Walk-through of an antibody Fv design against a heavy-metal-associated domain protein

The surface covered by this binder is a mostly polar patch on a small protein. It is formed by two neighbouring helices, rich in charged side chains, and by the loops at their ends. The target is a heavy-metal-associated domain-containing protein from Bacillota, and the binder is an antibody Fv with a heavy (VH) and a light (VL) variable domain. The structures are models, and the effects were calculated from interface scores; nothing here was measured in an experiment. Residues are numbered sequentially along each chain, not by an antibody scheme.

Target sequence: MSIVSAYFKVENINGKHGTQELKRELDMLQGVTSVSVNDKAENITVDFDTTGVKKEQLKTKIEELGYSITQMRFENQIM

Starting binder: VH: EVQLLESGGGLVQPGGSLRLSCAASGITLSSPGRTYWVRQAPGKGLEWIGSILGSSGSSTYYADSAKGRFTISRDNSKNTLYLQMNSLRAEDTAVYYCARLSILFGQVSDLWGQGTLVTVSS VL: DIQMTQSPSSLSASVGDRVTITCQASESINTYSLAWYQQKPGKAPKLLIYRASTLQSGVPSRFSGSGSGTDFTLTISSLQPEDFATYYCQQGGGGSGFPFTFGGGTKVEIK

Co-folded model of the target and the binder:
């Protein structure tokens, strides 16, 4: 079990509606342990277990929801 | 060829039920993207009815006019989307379109079916 | 839900005219969520412009889109006979559970 933090910067968050949808849809992915969305800073932070979900699935879900990702980075969590 | 094909429309009495189908070819409805139903009453504008996501979770979303009466589902083995319509009313009379929009990896796909007419009349 | 108010509801113009159609959202929307569709009688809608200003493949360059916030514009720089149609704006980007909302449509008639 390996916990990773993903940091996405996106352009398209539509206030509280976009924030709520991003949290709900990302939380539904098996292996995601937390989701934080800051619509003003235009970023999304996802903590996840790499045995449950892949970073490519996170990216694909965000794009499927209609967001343009301008930056992304990943940090392994040492546990 | 890439296409969406609606079927199942027809004449139904108020209070009745009808299931519409949208068969896809050349694309996979369970791939990332969004497939949705839009209706158009005779001589009127377009109205979004609901959507289903293609990726895991298969979340569904509905317009207020459809909540509680309409259900969207997808059969991945048949690559077919369904709209189950219950408690139909005269104001549900419209041409119903199935549509898919996907913007992924720089690819834009905008597909619409030909529409299927639903007439609800007493 | 966000309402999209389109104006005018109809217009008549001559071939070669510059045509401008406007769409106003009831609240500020993400520019990337705004699209324009063309619909000819008896046919399904066809995407013209997405993300407010990006032309879909195969759409003639006489079509252009602009705007941000609440106010958006579709322009046809030199109207052609084949542009007789009804045009709809639509918002619904930035979240698939966010309702897609169409404008009421603008019918363009060619004199």
């Amino acid at each position: 079990m390996s916990i990773v933090s993903a940091y996405f910067k996106v352009e398209n968050i539509n206030g509280k509606h976009g924030t709520q949808e991003l949290k709900r849809e990302l939380d539904m992915l098996q292996g995601v342990t937390s989701v934080s969305v800051n619509d003003k800073a235009e970023n999304i932070t996802v903590d996840f277990d790499t045995t449950g979900v892949k970073k490519e699935q996170l990216k694909t879900k965000i794009e499927e929801l209609g967001y343009s990702i301008t930056q992304m980075r990943f940090e392994n969590q040492i546990m | 060829e890439v296409q969406l094909l609606e079927s199942g429309g027809g004449l139904v009495q108020p209070g009745g039920s009808l299931r519409l189908s949208c068969a896809a070819s050349g694309i996979t409805l369970s791939s990332p993207g969004r497939t949705y139903w839009v209706r158009q009453a005779p001589g009127k504008g377009l109205e979004w009815i609901g959507s289903i996501l293609g990726s895991s979770g298969s979340s569904t979303y509905y317009a207020d006019s459809a909540k509680g009466r309409f259900t969207i589902s997808r059969d991945n083995s048949k690559n077919t989307l369904y709209l189950q319509m219950n408690s139909l009313r005269a104001e549900d009379t419209a041409v119903y379109y199935c549509a898919r929009l996907s913007i992924l990896f720089g690819q834009v796909s905008d597909l619409w079916g030909q529409g299927t007419l639903v007439t609800v009349s007493s | 839900d966000i309402q999209m108010t389109q104006s005018p509801s109809s217009l008549s113009a001559s071939v070669g005219d510059r045509v401008t159609i406007t769409c106003q959202a009831s609240e500020s929307i993400n520019t990337y969520s705004l699209a324009w569709y063309q619909q000819k009688p008896g046919k399904a809608p066809k995407l013209l412009i997405y993300r407010a200003s990006t032309l879909q493949s195969g759409v003639p360059s006489r079509f252009s889109g602009s705007g941000s916030g609440t106010d958006f514009t579709l322009t046809i720089s030199s109207l052609q006979p084949e542009d007789f149609a009804t045009y709809y704006c639509q918002q619904g980007g930035g979240g698939s559970g966010f309702p897609f909302t169409f404008g009421g449509g603008t019918k363009v008639e060619i004199k």

In the starting model, VH lay over the helices, touching target residues Arg24, Glu25, Thr60, Lys61, Glu64 and Leu65. VL reached the loop at Glu11 and Asn12. Each round below changed one or two residues of the current best design, called the parent.

1. The first round paired VH R34E with VL G97L. In the parent, VH Arg34 (CDR-H1) made only slight contact with target Glu64 and Leu65, and VL Gly97 (CDR-L3) only grazed Glu21. The pair was a poorer predicted binder, so the parent stayed. Neither new side chain could be placed reliably. A likely problem is that R34E put a negative charge near the acidic Glu64, but the two substitutions were not separated.

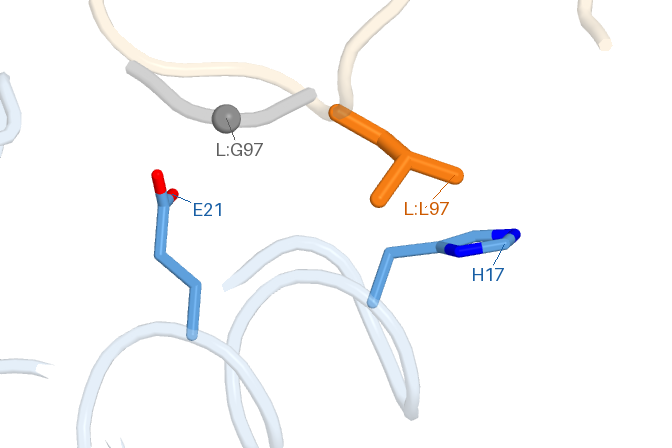
Close-up of VL G97L laid onto the earlier design's pose, with the old side chain gray, the new one orange, and target residues His17 and Glu21 blue. Here and below, any dashes link polar atoms that lie close in one sampled model; the text follows the consensus of the predictions, so the two can differ.

2. Next came VL N30K, in CDR-L1. The side chain of Asn30 hydrogen-bonded to the backbone of target Glu11 and Asn12 and also rested against Asn12. Predicted binding was about the same, and the parent was kept. Lys30 made only loose contacts with Asn12, Ile13, Asn14 and Glu42, while VH Tyr61 gained contact with Glu21. Perhaps the lysine's charge near Glu42 helped offset the lost hydrogen bonds.

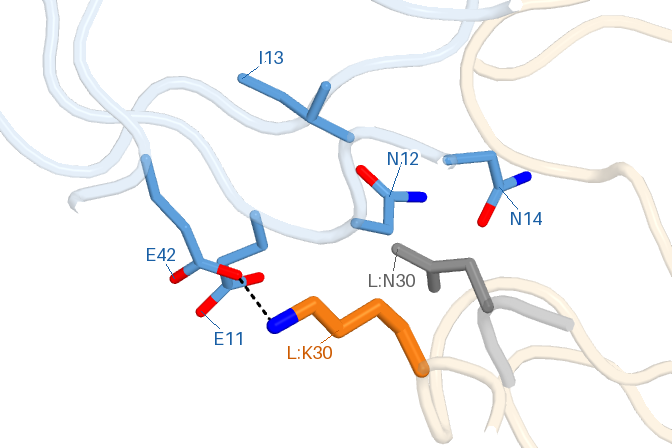
Close-up of VL N30K with target residues Glu11, Asn12, Ile13, Asn14 and Glu42.

3. The third round tested VH S55R, in CDR-H2. The Ser55 side chain hydrogen-bonded to target Lys61 and Glu64, and its backbone made another hydrogen bond to Glu64. The variant scored below the parent, which remained in place. The model gave no dependable position for Arg55. Arginine is much larger than serine and shares its positive charge with Lys61, so crowding and repulsion are plausible causes.

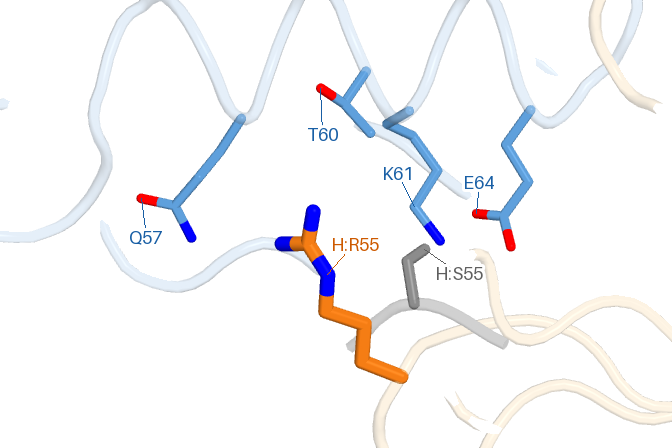
Close-up of VH S55R laid onto the earlier design's pose, with target residues Gln57, Thr60, Lys61 and Glu64.

4. VH L53R followed, also in CDR-H2. Leu53 lay against target Glu25 and Leu65. The substitution was predicted to weaken binding and was not carried forward. Again the new side chain had no trustworthy placement. Arginine is charged where leucine is nonpolar, so it probably suited the contact with Leu65 less well, even with acidic residues nearby.

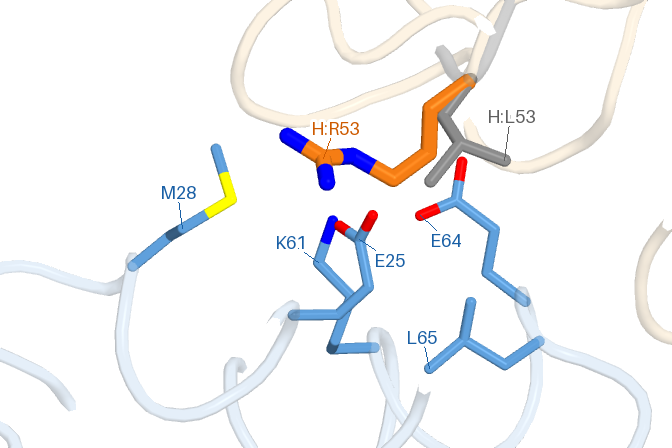
Close-up of VH L53R laid onto the earlier design's pose, with target residues Glu25, Met28, Lys61, Glu64 and Leu65.

5. This round returned to VH position 55 with S55T. Ser55 still had its side-chain hydrogen bonds to target Lys61 and Glu64 and its backbone bond to Glu64. The variant was a better predicted binder and became the parent. Thr55 kept all of those hydrogen bonds and also packed against Glu64, while VH Tyr61 came into contact with Glu21. Threonine's extra methyl group probably added contact without giving up the hydroxyl.

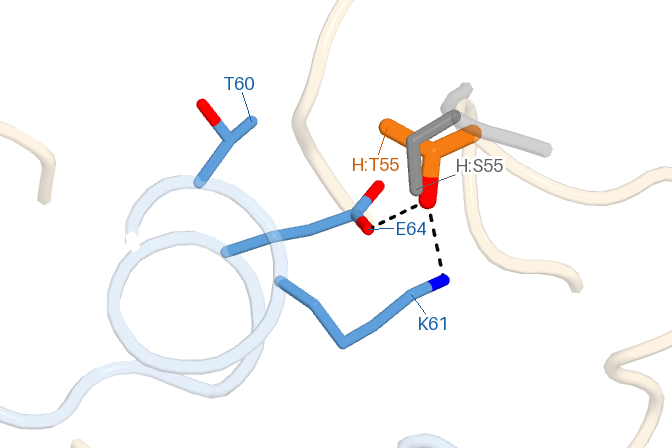
Close-up of VH S55T with target residues Thr60, Lys61 and Glu64.

6. Two substitutions were combined here: VH T28S in CDR-H1 and VL S96G in CDR-L3. VH Thr28 had no steady target contact, whereas the VL Ser96 side chain hydrogen-bonded to target Asn14 and packed on it. Predicted binding was stronger, and the pair was carried forward. VH Ser28 still touched nothing steadily. VL Gly96 bonded to Asn14 through its backbone instead, and neighbouring Gly97 lost a backbone hydrogen bond to Glu21. These contacts do not explain the gain, nor show which substitution produced it.

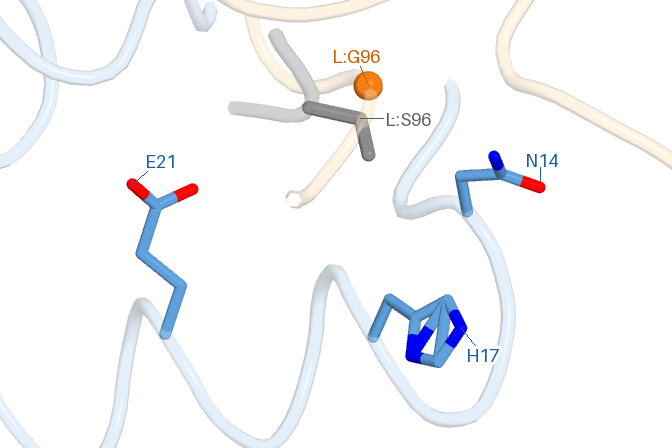
Close-up of VL S96G with target residues Asn14, His17 and Glu21.

7. VH I103N changed a CDR-H3 residue that only brushed target Glu63. It made no clear difference to predicted binding, so the parent was retained. Asn103 had no lasting target contact, although VL Asn30 gained a hydrogen bond to Asn12. A residue so lightly engaged probably had little to lose.

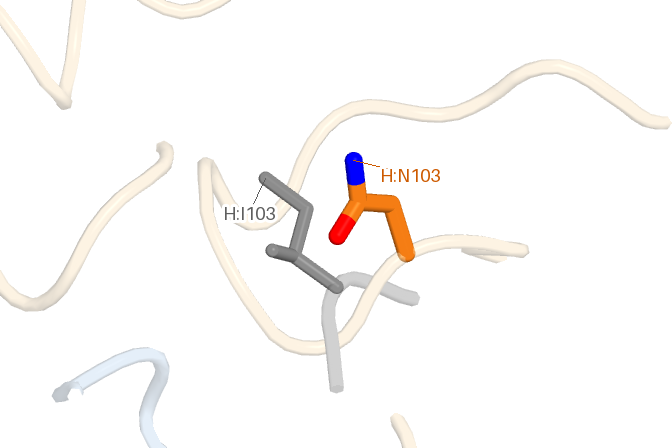
Close-up of VH I103N, where no target residue is close enough to be drawn.

8. VL T31S altered a CDR-L1 residue with no steady target contact. The variant scored level with the parent, which was left unchanged. Ser31 made no steady contact either, though the Asn30 side chain beside it lost its hydrogen bond to the backbone of Asn12. The similar size and polarity of serine and threonine fit the small effect.

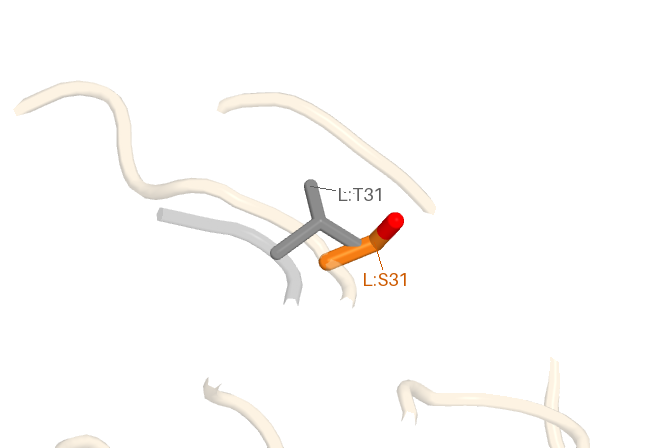
Close-up of VL T31S, where no target residue is close enough to be drawn.

9. Two VL substitutions were made together: I29L in CDR-L1 and F98L in CDR-L3. Ile29 lightly touched target Asn14, and Phe98 did the same with His17 and Glu21. Predicted binding was essentially unchanged, and the pair was not adopted. Leu29 still touched Asn14 lightly. Leu98 packed on Glu21 and made a backbone hydrogen bond to His17, while VH gained a Thr60 backbone bond to Arg24 and a Tyr61 contact with Glu25. Why these additions brought no benefit is not clear from the contacts.

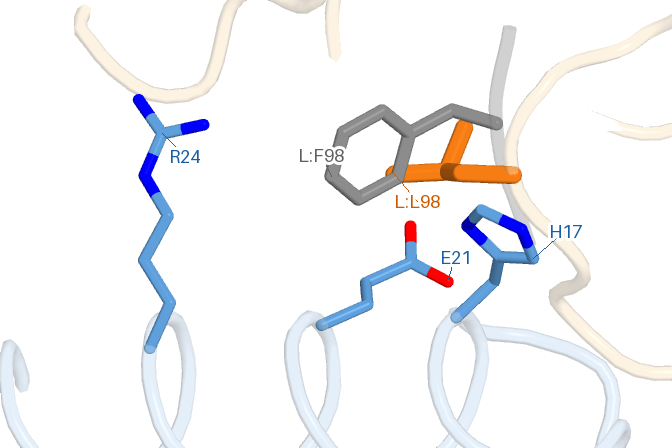
Close-up of VL F98L with target residues His17, Glu21 and Arg24.

10. VH T55N was joined with VL G95T. Thr55 had its hydrogen bonds to target Lys61 and Glu64 and its packing on Glu64; VL Gly95 (CDR-L3) made a backbone hydrogen bond to Tyr67. The pair was a much poorer predicted binder, and the parent stood. Asn55 kept its backbone bond to Glu64 and touched Lys61 and Glu64, but its side-chain hydrogen bonds were gone. Thr95 packed on Gly66 without the bond to Tyr67. VL residues 96 to 98 gained backbone bonds to Leu65, Glu21 and His17, yet VH Leu53 lost contact with Glu64. Losing the Thr55 hydroxyl may have contributed, but the round cannot divide the blame.

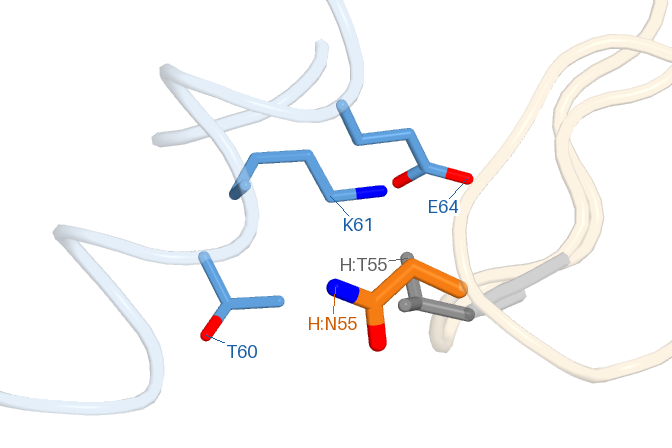
Close-up of VH T55N with target residues Thr60, Lys61 and Glu64.

11. VL Y32N, in CDR-L1, was tried with VL F98P, in CDR-L3. Tyr32 hydrogen-bonded to target Glu11 and packed on it; Phe98 only skimmed His17 and Glu21. The double variant scored above the parent and replaced it. Asn32 now sat against Asn12, and Pro98 against Glu21. Elsewhere VL Gln91 gained a hydrogen bond to Asn14, VH Thr60 a backbone bond to Arg24 and VH Ile103 a contact with Gly66, while VH Phe105 left Glu63. Polar Asn32 may suit polar Asn12, but credit cannot be assigned to either substitution.

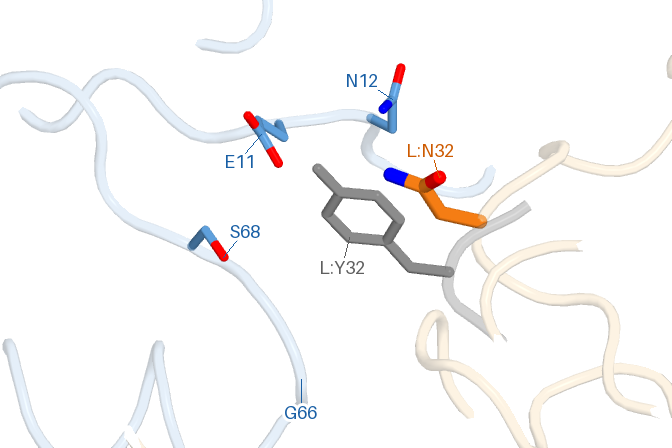
Close-up of VL Y32N with target residues Glu11, Asn12, Gly66 and Ser68.

12. VH R34L was combined with VH T60S. By now Arg34 formed a salt bridge with target Glu21, and its side chain hydrogen-bonded to the backbone of Leu65 and packed on that residue. Thr60 (CDR-H2) made a backbone hydrogen bond to Arg24. Binding was predicted to weaken greatly, and the parent was kept. Neither new residue had a reliable placement. Leucine cannot replace arginine's charge opposite Glu21, a likely part of the loss, although T60S was not tested alone.

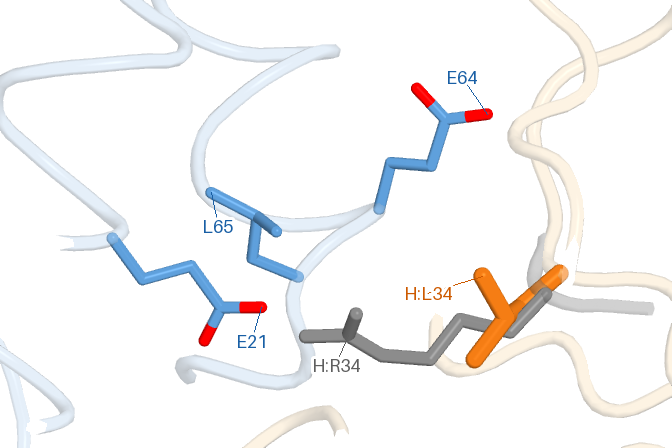
Close-up of VH R34L with target residues Glu21, Glu64 and Leu65.

13. VH S56K, in CDR-H2, came with VL I29E, in CDR-L1. Ser56 grazed target Met28 and Lys61, and Ile29 grazed Asn14. Predicted binding was weaker, so neither was carried forward. Lys56 lightly touched Leu29 and Lys61 of the target. VL Glu29 packed on Lys16 and hydrogen-bonded to His17, but VH lost Thr60 and Tyr61 hydrogen bonds to Arg24 and the Ile103 contact with Gly66. Placing Lys56 near Lys61 brought like charges together, which may have hurt.

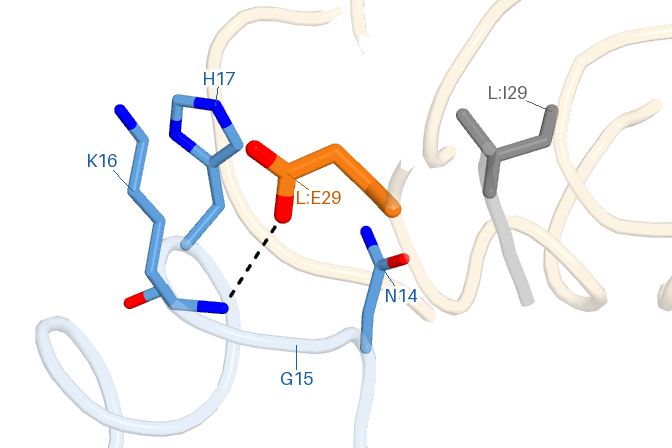
Close-up of VL I29E with target residues Asn14, Gly15, Lys16 and His17.

14. VL G95P changed a CDR-L3 residue that only touched target Gly66 in passing. This single substitution was predicted to strengthen binding, and it became part of the parent. Pro95 packed on Asn12, Gly66 and Tyr67 and made a backbone hydrogen bond to Tyr67. VL Gly96 also gained a backbone-to-backbone bond with Gly18, while VH Ile103 lost its contact with Gly66 and the Asn30 contacts shifted from Asn12 and Ile13 towards Asn14. Proline's larger nonpolar surface probably filled space that glycine left open.

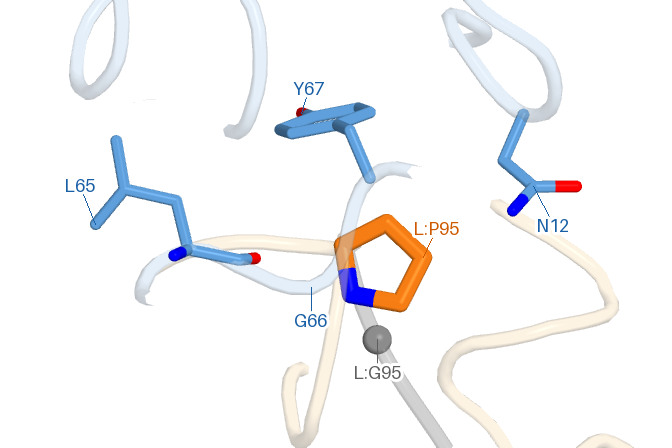
Close-up of VL G95P with target residues Asn12, Leu65, Gly66 and Tyr67.

15. VL G97H placed a ring at a CDR-L3 glycine that lightly touched target His17, Gly18 and Glu21. It scored far below the parent and was rejected. His97 packed on Asn14, His17 and Gly18, but VL Glu27 lost its hydrogen bond to His17, Asn30 its bond to the backbone of Asn14, and Pro95 its contact with Tyr67. The bulk of histidine probably disturbed these neighbours.

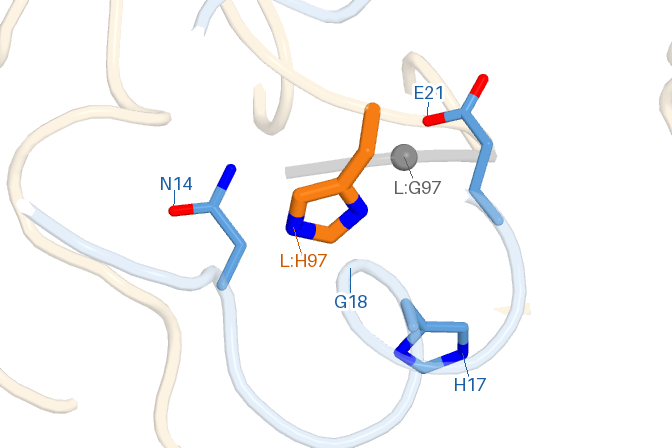
Close-up of VL G97H with target residues Asn14, His17, Gly18 and Glu21.

The overall best design was therefore the one from round 14. It carries VH T28S and S55T with VL Y32N, G95P, S96G and F98P, and its predicted binding is far stronger than that of the starting design.

Best design: VH: EVQLLESGGGLVQPGGSLRLSCAASGISLSSPGRTYWVRQAPGKGLEWIGSILGTSGSSTYYADSAKGRFTISRDNSKNTLYLQMNSLRAEDTAVYYCARLSILFGQVSDLWGQGTLVTVSS VL: DIQMTQSPSSLSASVGDRVTITCQASESINTNSLAWYQQKPGKAPKLLIYRASTLQSGVPSRFSGSGSGTDFTLTISSLQPEDFATYYCQQGGGPGGPPFTFGGGTKVEIK

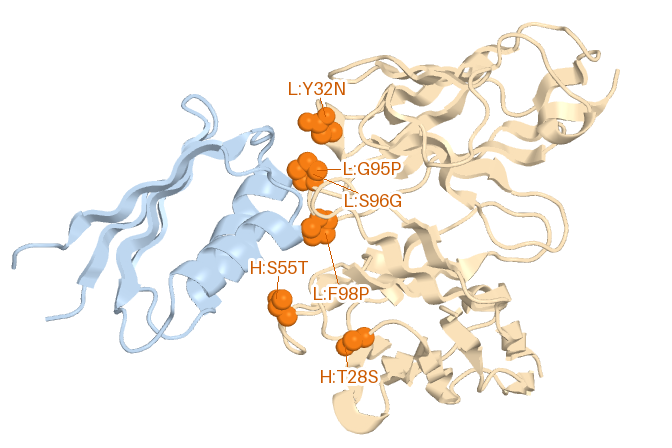
The whole final complex, with the target pale blue, the binder pale orange, and the side chains that differ from the start shown as orange spheres.

The predictions favor a binder that matches the charges of the helices and fits closely around the loops. On VH, position 34 appears to want arginine, which pairs with target Glu21; both glutamate and leucine fared worse there, though each came with a second change. Position 53 favors a nonpolar leucine beside Leu65 over arginine. Position 55 favors a small side chain with a hydroxyl, threonine above serine, to engage Lys61 and Glu64; arginine did worse, as did asparagine in a paired test. Extra positive charge near Lys61 looks best avoided.

On VL, position 95 favors proline against Asn12, Gly66 and Tyr67, while position 97 seems to need glycine, since histidine was much worse and leucine also failed in a pair. Asparagine at 32, glycine at 96 and proline at 98 belong to the best design, but each arrived with another substitution, so their separate value is unproven. VH 103 and VL 31 tolerated the single changes tried. The broader lesson is that new contacts alone did not predict success: a larger side chain helped only when the contacts around it largely held.